Designing a nanobody against a bacterial GIY-YIG domain

The surface our nanobody covers is a stretch of beta strand, with loops on one side and a helix bearing several acidic side chains on the other. It belongs to our target, a bacterial GIY-YIG domain-containing protein. Every structure here, and every gain, loss or tie, is computed rather than measured.

The target sequence: MVRQRSWSVYLVRCGDGALYTGITTDVSRRFAQHQQNGGKGAKYLRGKGPLQIVFKKEIGRRGLALRIERKIKRLSKGRKEELIEQDDMIKHMVTQAKEEPGSLACRA

The starting nanobody: QWQLVESGGGLVQAGGSLRLSCTASGFTFSNYQTAWYRQTAGNEREWVAFIIPKGKAGYAKSVKGRFTISRDNAKNTVYLQMNSLKPEDTAVYYCATNRKDSSGNFRLHWGQGTPVTVSS

Co-folded model of the target and the binder:
């Protein structure tokens, strides 16, 4: 029996310097899809090459990874740059996301 | 272990040029994306450029058209050619590469830095 793969959050630097945030269970495979001029990569990244992965963190369950993705997407570019450079920032965000009501079994 | 060593920094007059080098040891550059960052005193590091294994490059808006990143895989070296330098380009320049740790997470691995001063 194959266990479910863990979800990771990752950031991609575009050729113009913009940052893209995503989640996946296989960052290498997903990044390869983004680099191809095909339909499987994110539409936002089309024509934005070359691309560089600048951050990846294994998170775990999809729901938690989605919360972290939303938090990162709301950050200013300067705050995303801090996230890439500082290990403590992502650890703090993960801790906060686990403590939010939506991280527990939500009845609503 | 993995080391990145930057060189080629120095003092240069505005409008001038410098070529920075980043030589890797303990690993082979050809399989890794490599970037240049820079840092002024009291500020966070600013991304400058990166190059992917196949040679395509990306640039920050502030340096595009003036700086060129390139690689020489035979020498295990990445270069930053800096032309039309401005006083605002004064910084310590760092080479960085994406390093996968044993857990599969990505962290930037940094060199020691090479200082560049552009006088007006």
């Amino acid at each position: 029996m194959v266990r479910q793969r863990s979800w990771s959050v990752y950031l991609v630097r575009c050729g113009d310097g913009a940052l893209y945030t995503g989640i996946t269970t296989d960052v290498s495979r997903r990044f390869a899809q983004h680099q191809q001029n095909g339909g499987k990569g994110a539409k936002y990244l089309r024509g934005k090459g070359p691309l560089q992965i600048v951050f990846k963190k294994e998170i775990g369950r999809r729901g938690l990874a989605l919360r972290i993705e939303r938090k990162i997407k709301r950050l200013s570019k300067g705050r995303k740059e801090e996230l890439i450079e500082q290990d403590d920032m992502i650890k703090h965000m993960v801790t906060q996301a686990k403590e939010e009501p939506g991280s527990l079994a939500c009845r609503a | 272990q993995w080391q990145l060593v930057e060189s080629g920094g120095g003092l240069v007059q505005a409008g001038g040029s410098l070529r920075l080098s980043c030589t890797a040891s303990g690993f082979t550059f050809s399989n890794y994306q490599t970037a240049w960052y820079r840092q002024t005193a009291g500020n966070e590091r600013e991304w400058v450029a990166f190059i992917i294994p196949k040679g395509k490059a990306g640039y920050a808006k502030s340096v595009k058209g003036r700086f060129t990143i390139s690689r020489d895989n035979a020498k295990n070296t990445v270069y930053l050619q800096m032309n039309s330098l401005k006083p605002e380009d004064t910084a310590v320049y760092y080479c960085a590469t994406n390093r996968k740790d044993s857990s599969g997470n990505f962290r930037l691995h940094w060199g020691q830095g090479t200082p560049v001063t552009v006088s007006s």

Numbering runs sequentially along each chain, with no antibody scheme. I always identify target residues as such; all others are the binder's. At the start, the second binding loop, CDR2, covers target Gly15 and Pro50, while CDR3 follows the strand from target Ile53 to Glu58. Each trial modifies the best design so far, the incumbent.

We begin with p.Ile52Leu/p.Arg107Tyr, which would seem to leave predicted affinity where it was. Ile52 rests on target Pro50, whereas leucine only grazes it. Tyr107 gives up arginine's salt bridge to target Asp87 and finds no steady partner. These losses have no apparent net cost, and the starting design stays.

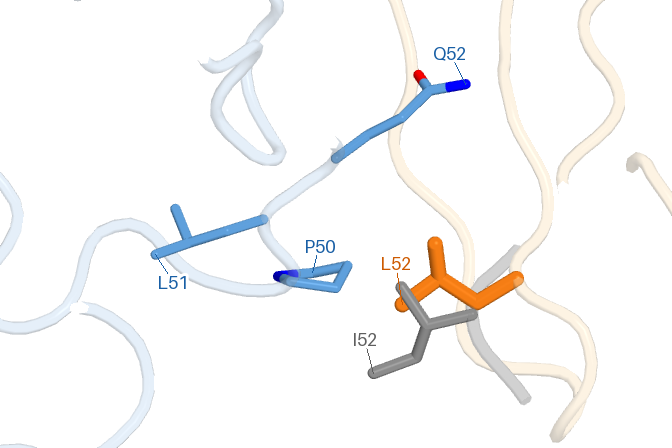
Substitution p.Ile52Leu near target Pro50, Leu51 and Gln52, with the old side chain gray, the new one orange and target residues blue. Only one of the repeated predictions is pictured each time, with dashes for its possible hydrogen bonds; the text goes by what most predictions agree on, which may be fewer bonds.

The p.Thr34Arg/p.Phe106Tyr variant is predicted to bind more tightly than the incumbent. Position 34 only brushes target Gln52, before and after. Tyr106 keeps phenylalanine's packing against target Ile53, Phe55 and Lys56, and its backbone hydrogen bond to that lysine. Nearby, Arg107 gains contact with target Phe55, and Leu108 a backbone hydrogen bond with target Ile84. CDR3 may be seated better, though neither substitution can be credited alone. Both go forward.

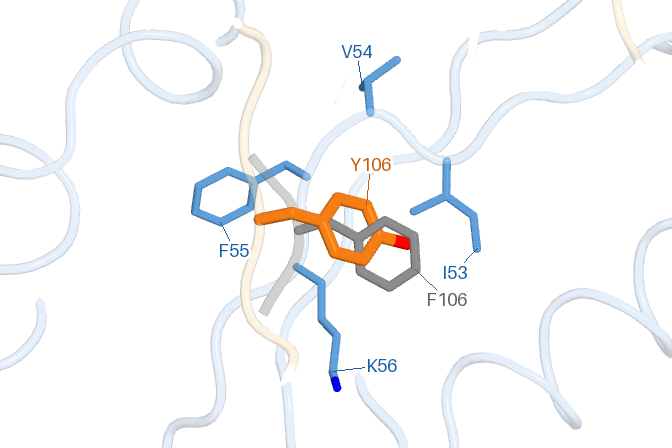
Substitution p.Phe106Tyr beside target Ile53, Phe55 and Lys56.

Following p.Ala57Ile/p.Asn98Thr, computed binding is reduced. Position 57 stays at the fringe of target Pro50, and Thr98, like asparagine, hardly reaches the strand at target Ile53. Elsewhere, Phe50 loses its contact with target Leu51, and Arg107 its contact with target Phe55, suggesting a looser fit. We keep the incumbent.

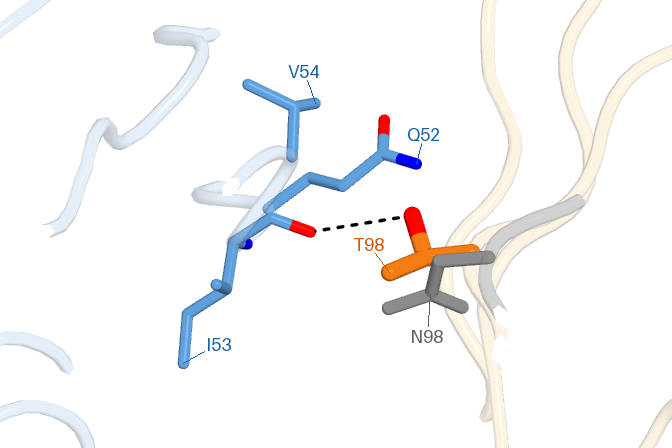
Substitution p.Asn98Thr with target Gln52, Ile53 and Val54.

Now p.Asn98Thr alone: predicted to be on par with the incumbent. Threonine turns a marginal contact into a hydrogen bond to the backbone of target Ile53 and packing against target Val54, while Arg107 again leaves target Phe55. We do not adopt it. The comparison suggests that Ile57, alone or together with Thr98, caused the previous loss.

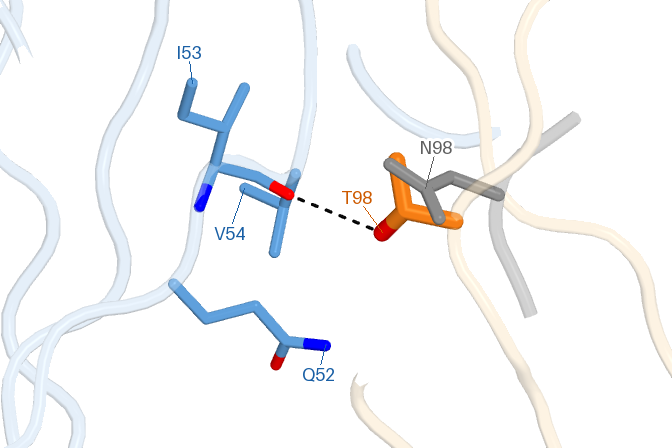
The single substitution p.Asn98Thr beside target Gln52, Ile53 and Val54.

It would seem that p.Tyr59Phe/p.Asn105Tyr/p.Tyr106Val/p.Arg107Ser leaves predicted affinity lower. Phe59 preserves a backbone hydrogen bond with target Gly15, but CDR3 changes considerably. Tyr105 gains packing on target Phe55 and Asp87 while losing asparagine's hydrogen bond to the backbone of target Glu58. Val106 holds target Lys56 but no longer reaches target Ile53 or Phe55, and Ser107 lacks the salt bridge to target Asp87. Any of these could contribute, and the set is dropped.

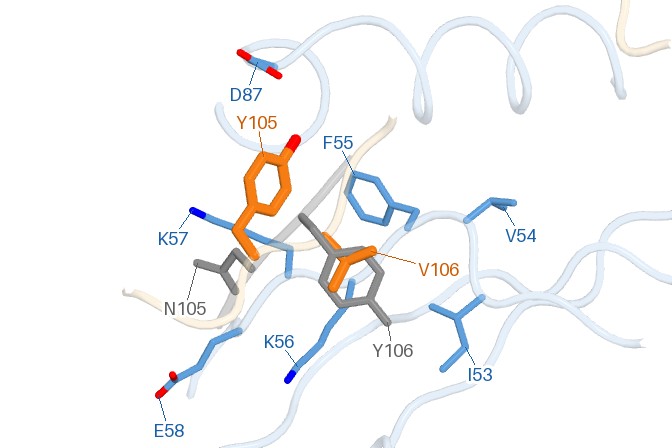
Substitutions p.Asn105Tyr/p.Tyr106Val with target Ile53 through Glu58 and Asp87.

The p.Ile52Leu variant is expected to bind less tightly than the incumbent. Both isomers lie against target Pro50, so the local contacts do not explain the result. The one loss is distant, the backbone hydrogen bond between Leu108 and target Ile84. In this background, isoleucine stays.

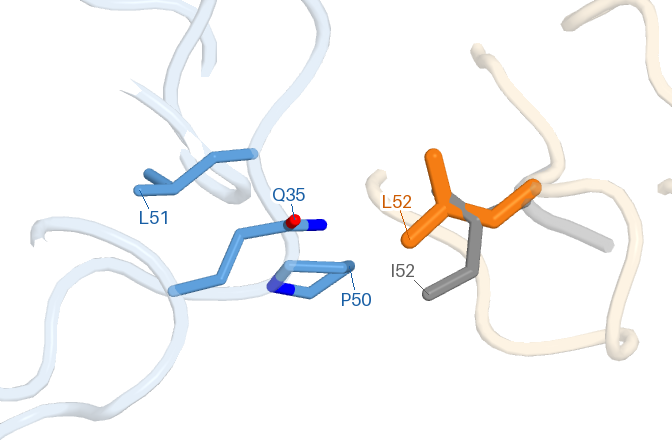
Substitution p.Ile52Leu with target Gln35, Pro50 and Leu51.

Following p.Ala57Phe/p.Asn105Tyr/p.Tyr106Gly/p.Arg107Tyr, modelled binding is greatly reduced, and the binder cannot be placed reliably. In the incumbent, positions 105 to 107 grip the target's strand and its Asp87. Glycine removes the ring from the middle of that segment and makes the backbone more flexible. That is a plausible cause, though four simultaneous substitutions leave it unproven.

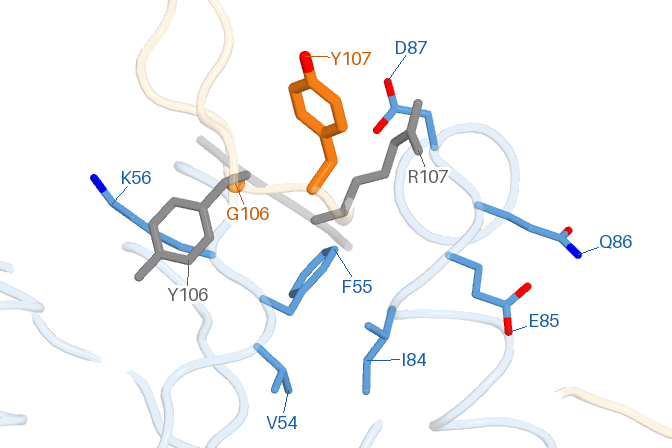
Substitutions p.Tyr106Gly/p.Arg107Tyr, laid onto the earlier design's pose, near target Phe55, Lys56 and Asp87.

Next, p.Gly58Tyr/p.Ser103Lys: predicted to be a poorer binder than the incumbent. Tyr58 leans on target Pro50, which glycine only skims, while Lys103, like serine, remains peripheral near target Glu58. Framework Glu44 even gains a salt bridge to target Lys77, although Trp47 loses target Asp16. The contacts offer no clear explanation, and we keep neither substitution.

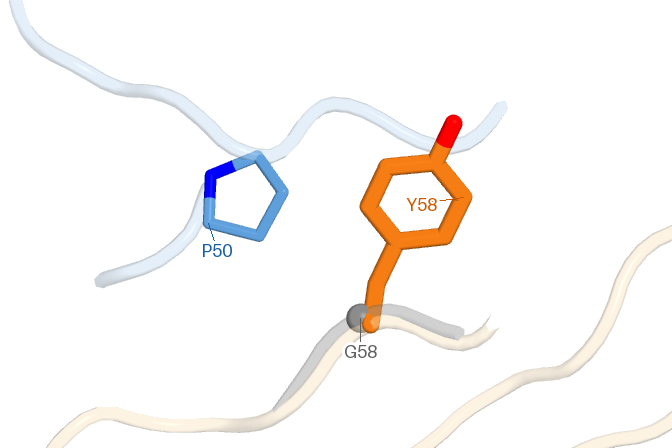
Substitution p.Gly58Tyr at target Pro50, with the old binder laid onto the new pose.

It would seem that p.Asn31Gly/p.Gln33Phe/p.Ile52Arg/p.Tyr106Phe leaves computed affinity far lower, with no dependable structure of the complex. Asn31 has no steady contact to lose, and Phe106 is already accommodated in the starting design. Suspicion therefore falls on the ring replacing Gln33 against target Gln52, or the charge replacing Ile52 against target Pro50, though neither is isolated.

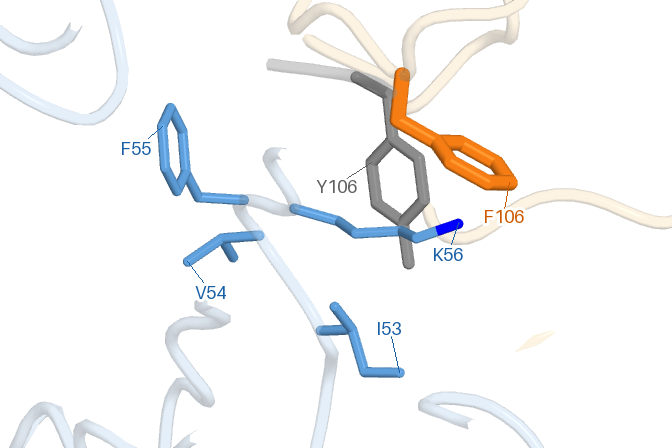
Substitution p.Tyr106Phe, laid onto the earlier design's pose, beside target Ile53 through Lys56.

The p.Ile52Leu/p.Ala57Ile/p.Gly58Ala/p.Asn98Thr variant is predicted to bind more tightly than the incumbent. Position 52 shifts from target Pro50 to target Leu51 and Gln52. Ala58, one methyl larger than glycine, now nestles against target Gly15 and Pro50, while position 57 stays marginal. Thr98 meets target Val54, as does Leu108. Notice that three of these substitutions have already appeared in ties or losses. Perhaps Ala58 fills space by the proline and lets its neighbours settle differently, but it is never tested alone. All four go forward.

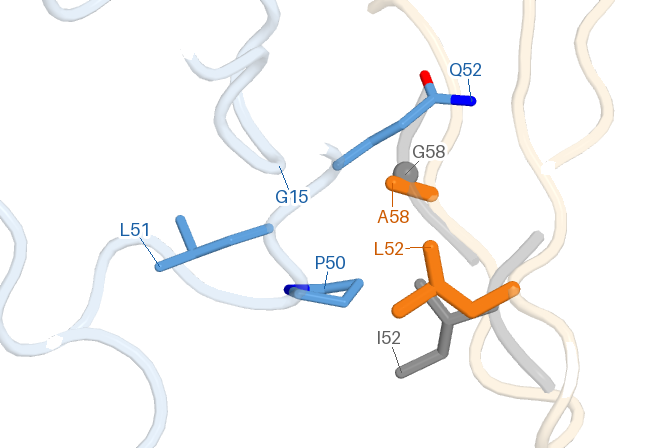
Substitutions p.Ile52Leu/p.Gly58Ala among target Gly15, Pro50, Leu51 and Gln52.

Following p.Phe50Met/p.Ile57Pro/p.Tyr59Leu/p.Tyr106Leu, predicted binding falls sharply. Met50 keeps target Pro50 and Leu51 but loses target Arg13 and Gln52. Leu106, like valine earlier, keeps target Lys56 and loses target Ile53 and Phe55. Positions 57 and 59 remain peripheral, and the salt bridge from Arg45 to target Glu85 disappears. I infer that broad rings at 50 and 106 span surfaces that aliphatic chains cannot, though proline may also distort CDR2.

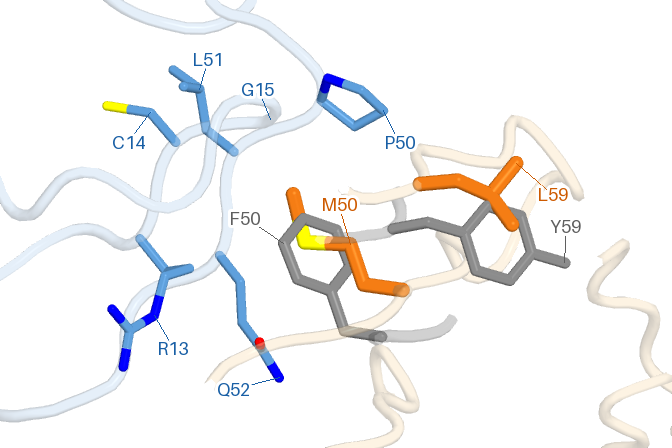
Substitutions p.Phe50Met/p.Tyr59Leu near target Arg13, Gly15, Pro50 and Gln52.

Then p.Pro53Thr/p.Ala58Gly/p.Thr98Asn/p.Arg107Tyr: expected to be a far poorer binder, with no trustworthy pose. The set removes the methyl against target Gly15 and Pro50, the threonine against target Val54, and the charge paired with target Asp87. Pro53 makes no steady contact but could help shape CDR2. We cannot apportion the damage, and the incumbent stands.

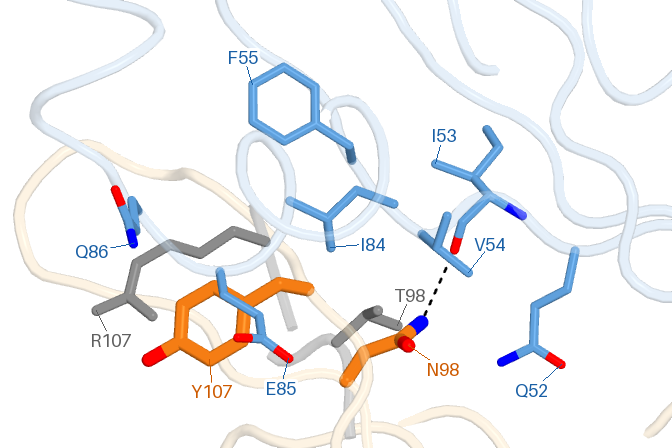
Substitutions p.Thr98Asn/p.Arg107Tyr, laid onto the earlier design's pose, near target Val54, Phe55 and Glu85.

It would seem that p.Arg34Thr/p.Lys56Gly/p.Ile57Ala/p.Thr98Asn leaves modelled affinity much lower. Three substitutions restore starting residues: positions 34 and 57 have little contact either way, and Asn98 trades packing on target Val54 for a hydrogen bond to the backbone of target Ile53. The fourth strips the binder's Lys56 side chain from target Pro50. Leu52 also loses target Leu51, and Arg45 its salt bridge, so the cost may be spread across the interface.

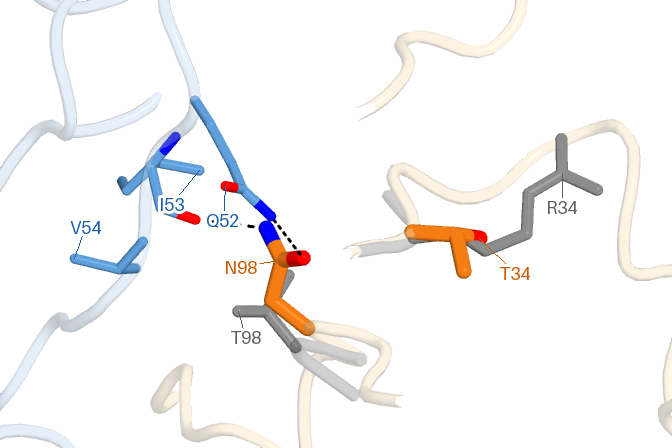
Substitutions p.Arg34Thr/p.Thr98Asn with target Gln52, Ile53 and Val54.

The p.Arg107Tyr variant is predicted to bind more tightly than the incumbent. Arginine contacts target Phe55, Glu85 and Gln86 and forms a salt bridge with target Asp87; tyrosine merely brushes target Val54. Elsewhere, Glu44 and Arg45 gain packing on target Glu81 and Glu85 respectively, and Thr98 swaps its contact with target Val54 for a hydrogen bond to the backbone of target Ile53. Tyrosine's own contacts do not explain the gain, which may reflect the binder settling differently. Tyr107 is carried forward.

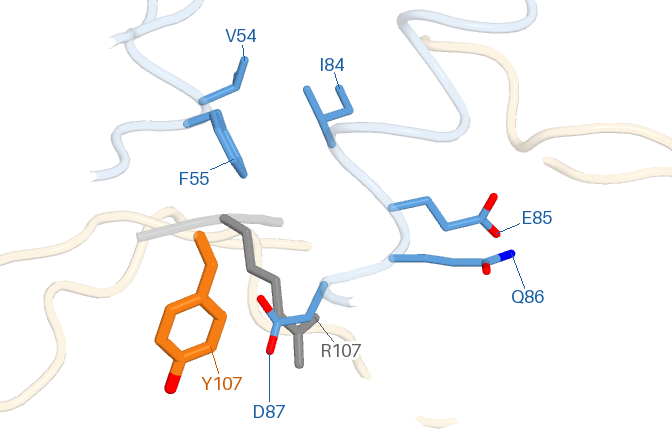
Substitution p.Arg107Tyr with target Val54, Phe55, Glu85 and Asp87.

Following p.Phe50His/p.Ile57Phe, computed binding is essentially unaltered. His50 retains packing on target Arg13 and Gln52. It gives up packing on target Pro50 and Leu51, but hydrogen bonds to that proline's backbone and to target Gln52. Phe57, like isoleucine, scarcely meets target Pro50. A polar ring thus seems able to stand in for a nonpolar one at 50, but the incumbent stays.

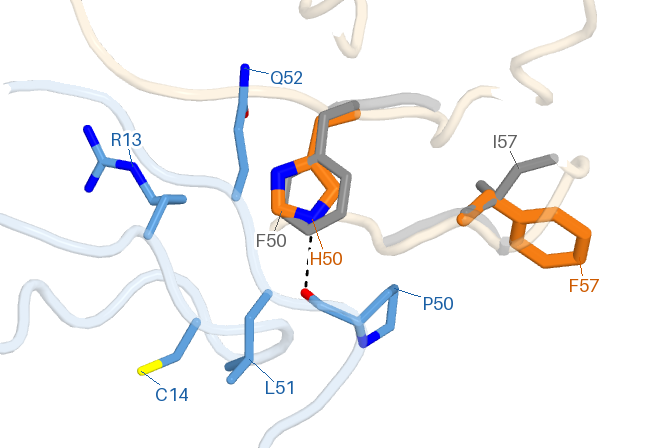
Substitutions p.Phe50His/p.Ile57Phe near target Arg13, Pro50 and Gln52.

Now p.Asn105Glu: predicted to be a far poorer binder, with no reliable placement on the target. Asn105 lies against target Lys57 and hydrogen bonds to the backbone of target Glu58. Glutamate is longer, its carboxylate cannot donate a hydrogen bond, and it would bring negative charge near target Glu58. Any of these might outweigh attraction to the neighbouring target lysines.

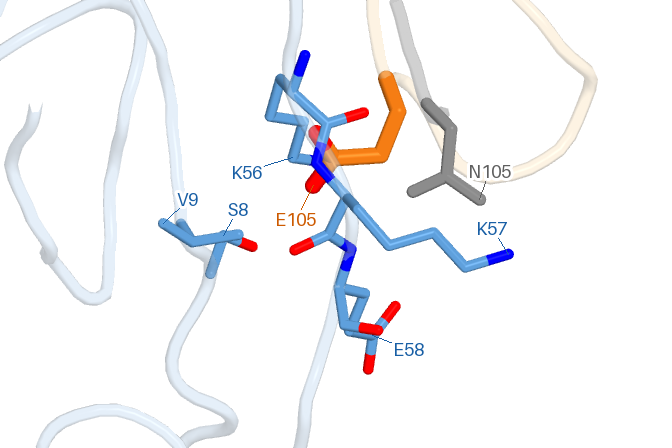
Substitution p.Asn105Glu, laid onto the earlier design's pose, beside target Lys56, Lys57 and Glu58.

It would seem that p.Gln33Ile/p.Tyr106Thr leaves predicted affinity far lower, again without a credible pose. Gln33 rests on target Gln52, while Tyr106 covers target Ile53, Phe55 and Lys56 and, in this incumbent, hydrogen bonds to target Ser28. Threonine is probably too small for that job, consistent with the other nonaromatic replacements, although Ile33 may share the blame.

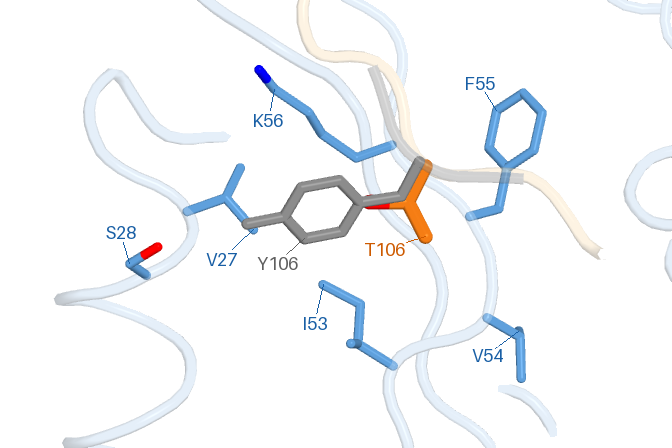
Substitution p.Tyr106Thr, laid onto the earlier design's pose, near target Ser28, Ile53, Phe55 and Lys56.

The best design overall therefore carries p.Thr34Arg/p.Ile52Leu/p.Ala57Ile/p.Gly58Ala/p.Asn98Thr/p.Phe106Tyr/p.Arg107Tyr. It is predicted to bind far better than the start, with a confidently modelled interface.

Its sequence: QWQLVESGGGLVQAGGSLRLSCTASGFTFSNYQRAWYRQTAGNEREWVAFILPKGKIAYAKSVKGRFTISRDNAKNTVYLQMNSLKPEDTAVYYCATTRKDSSGNYYLHWGQGTPVTVSS

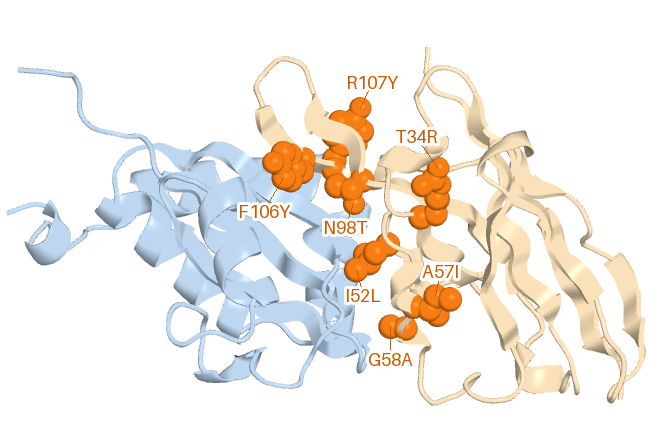
The final complex, with the target pale blue, the binder pale orange and side chains that differ from the start as orange spheres.

So what does this target want? Along its strand, the predictions favor a CDR3 that hydrogen bonds to the backbone, with a small neutral amide at 105 and an aromatic ring at 106 across target Ile53, Phe55 and Lys56. Around its loops, they favor a ring at 50, with Gln33 and the binder's Lys56 retained, and Leu52, Ile57 and Ala58 taken as a set with Thr98. Framework residues complete the modelled interface, with Trp47 on target Arg13 and Arg45 paired with target Glu85. In that setting, tyrosine is preferred at 107 despite the lost salt bridge.

The predictions argue most directly against glutamate at 105. Less directly, because those trials mix substitutions, they discourage removing the rings at 50 and 106, putting a hydrophobic side chain at 33, a charge at 52 or a bulky ring at 58. And they favor judging neighbours together, since a substitution that loses alone can belong to a winning combination.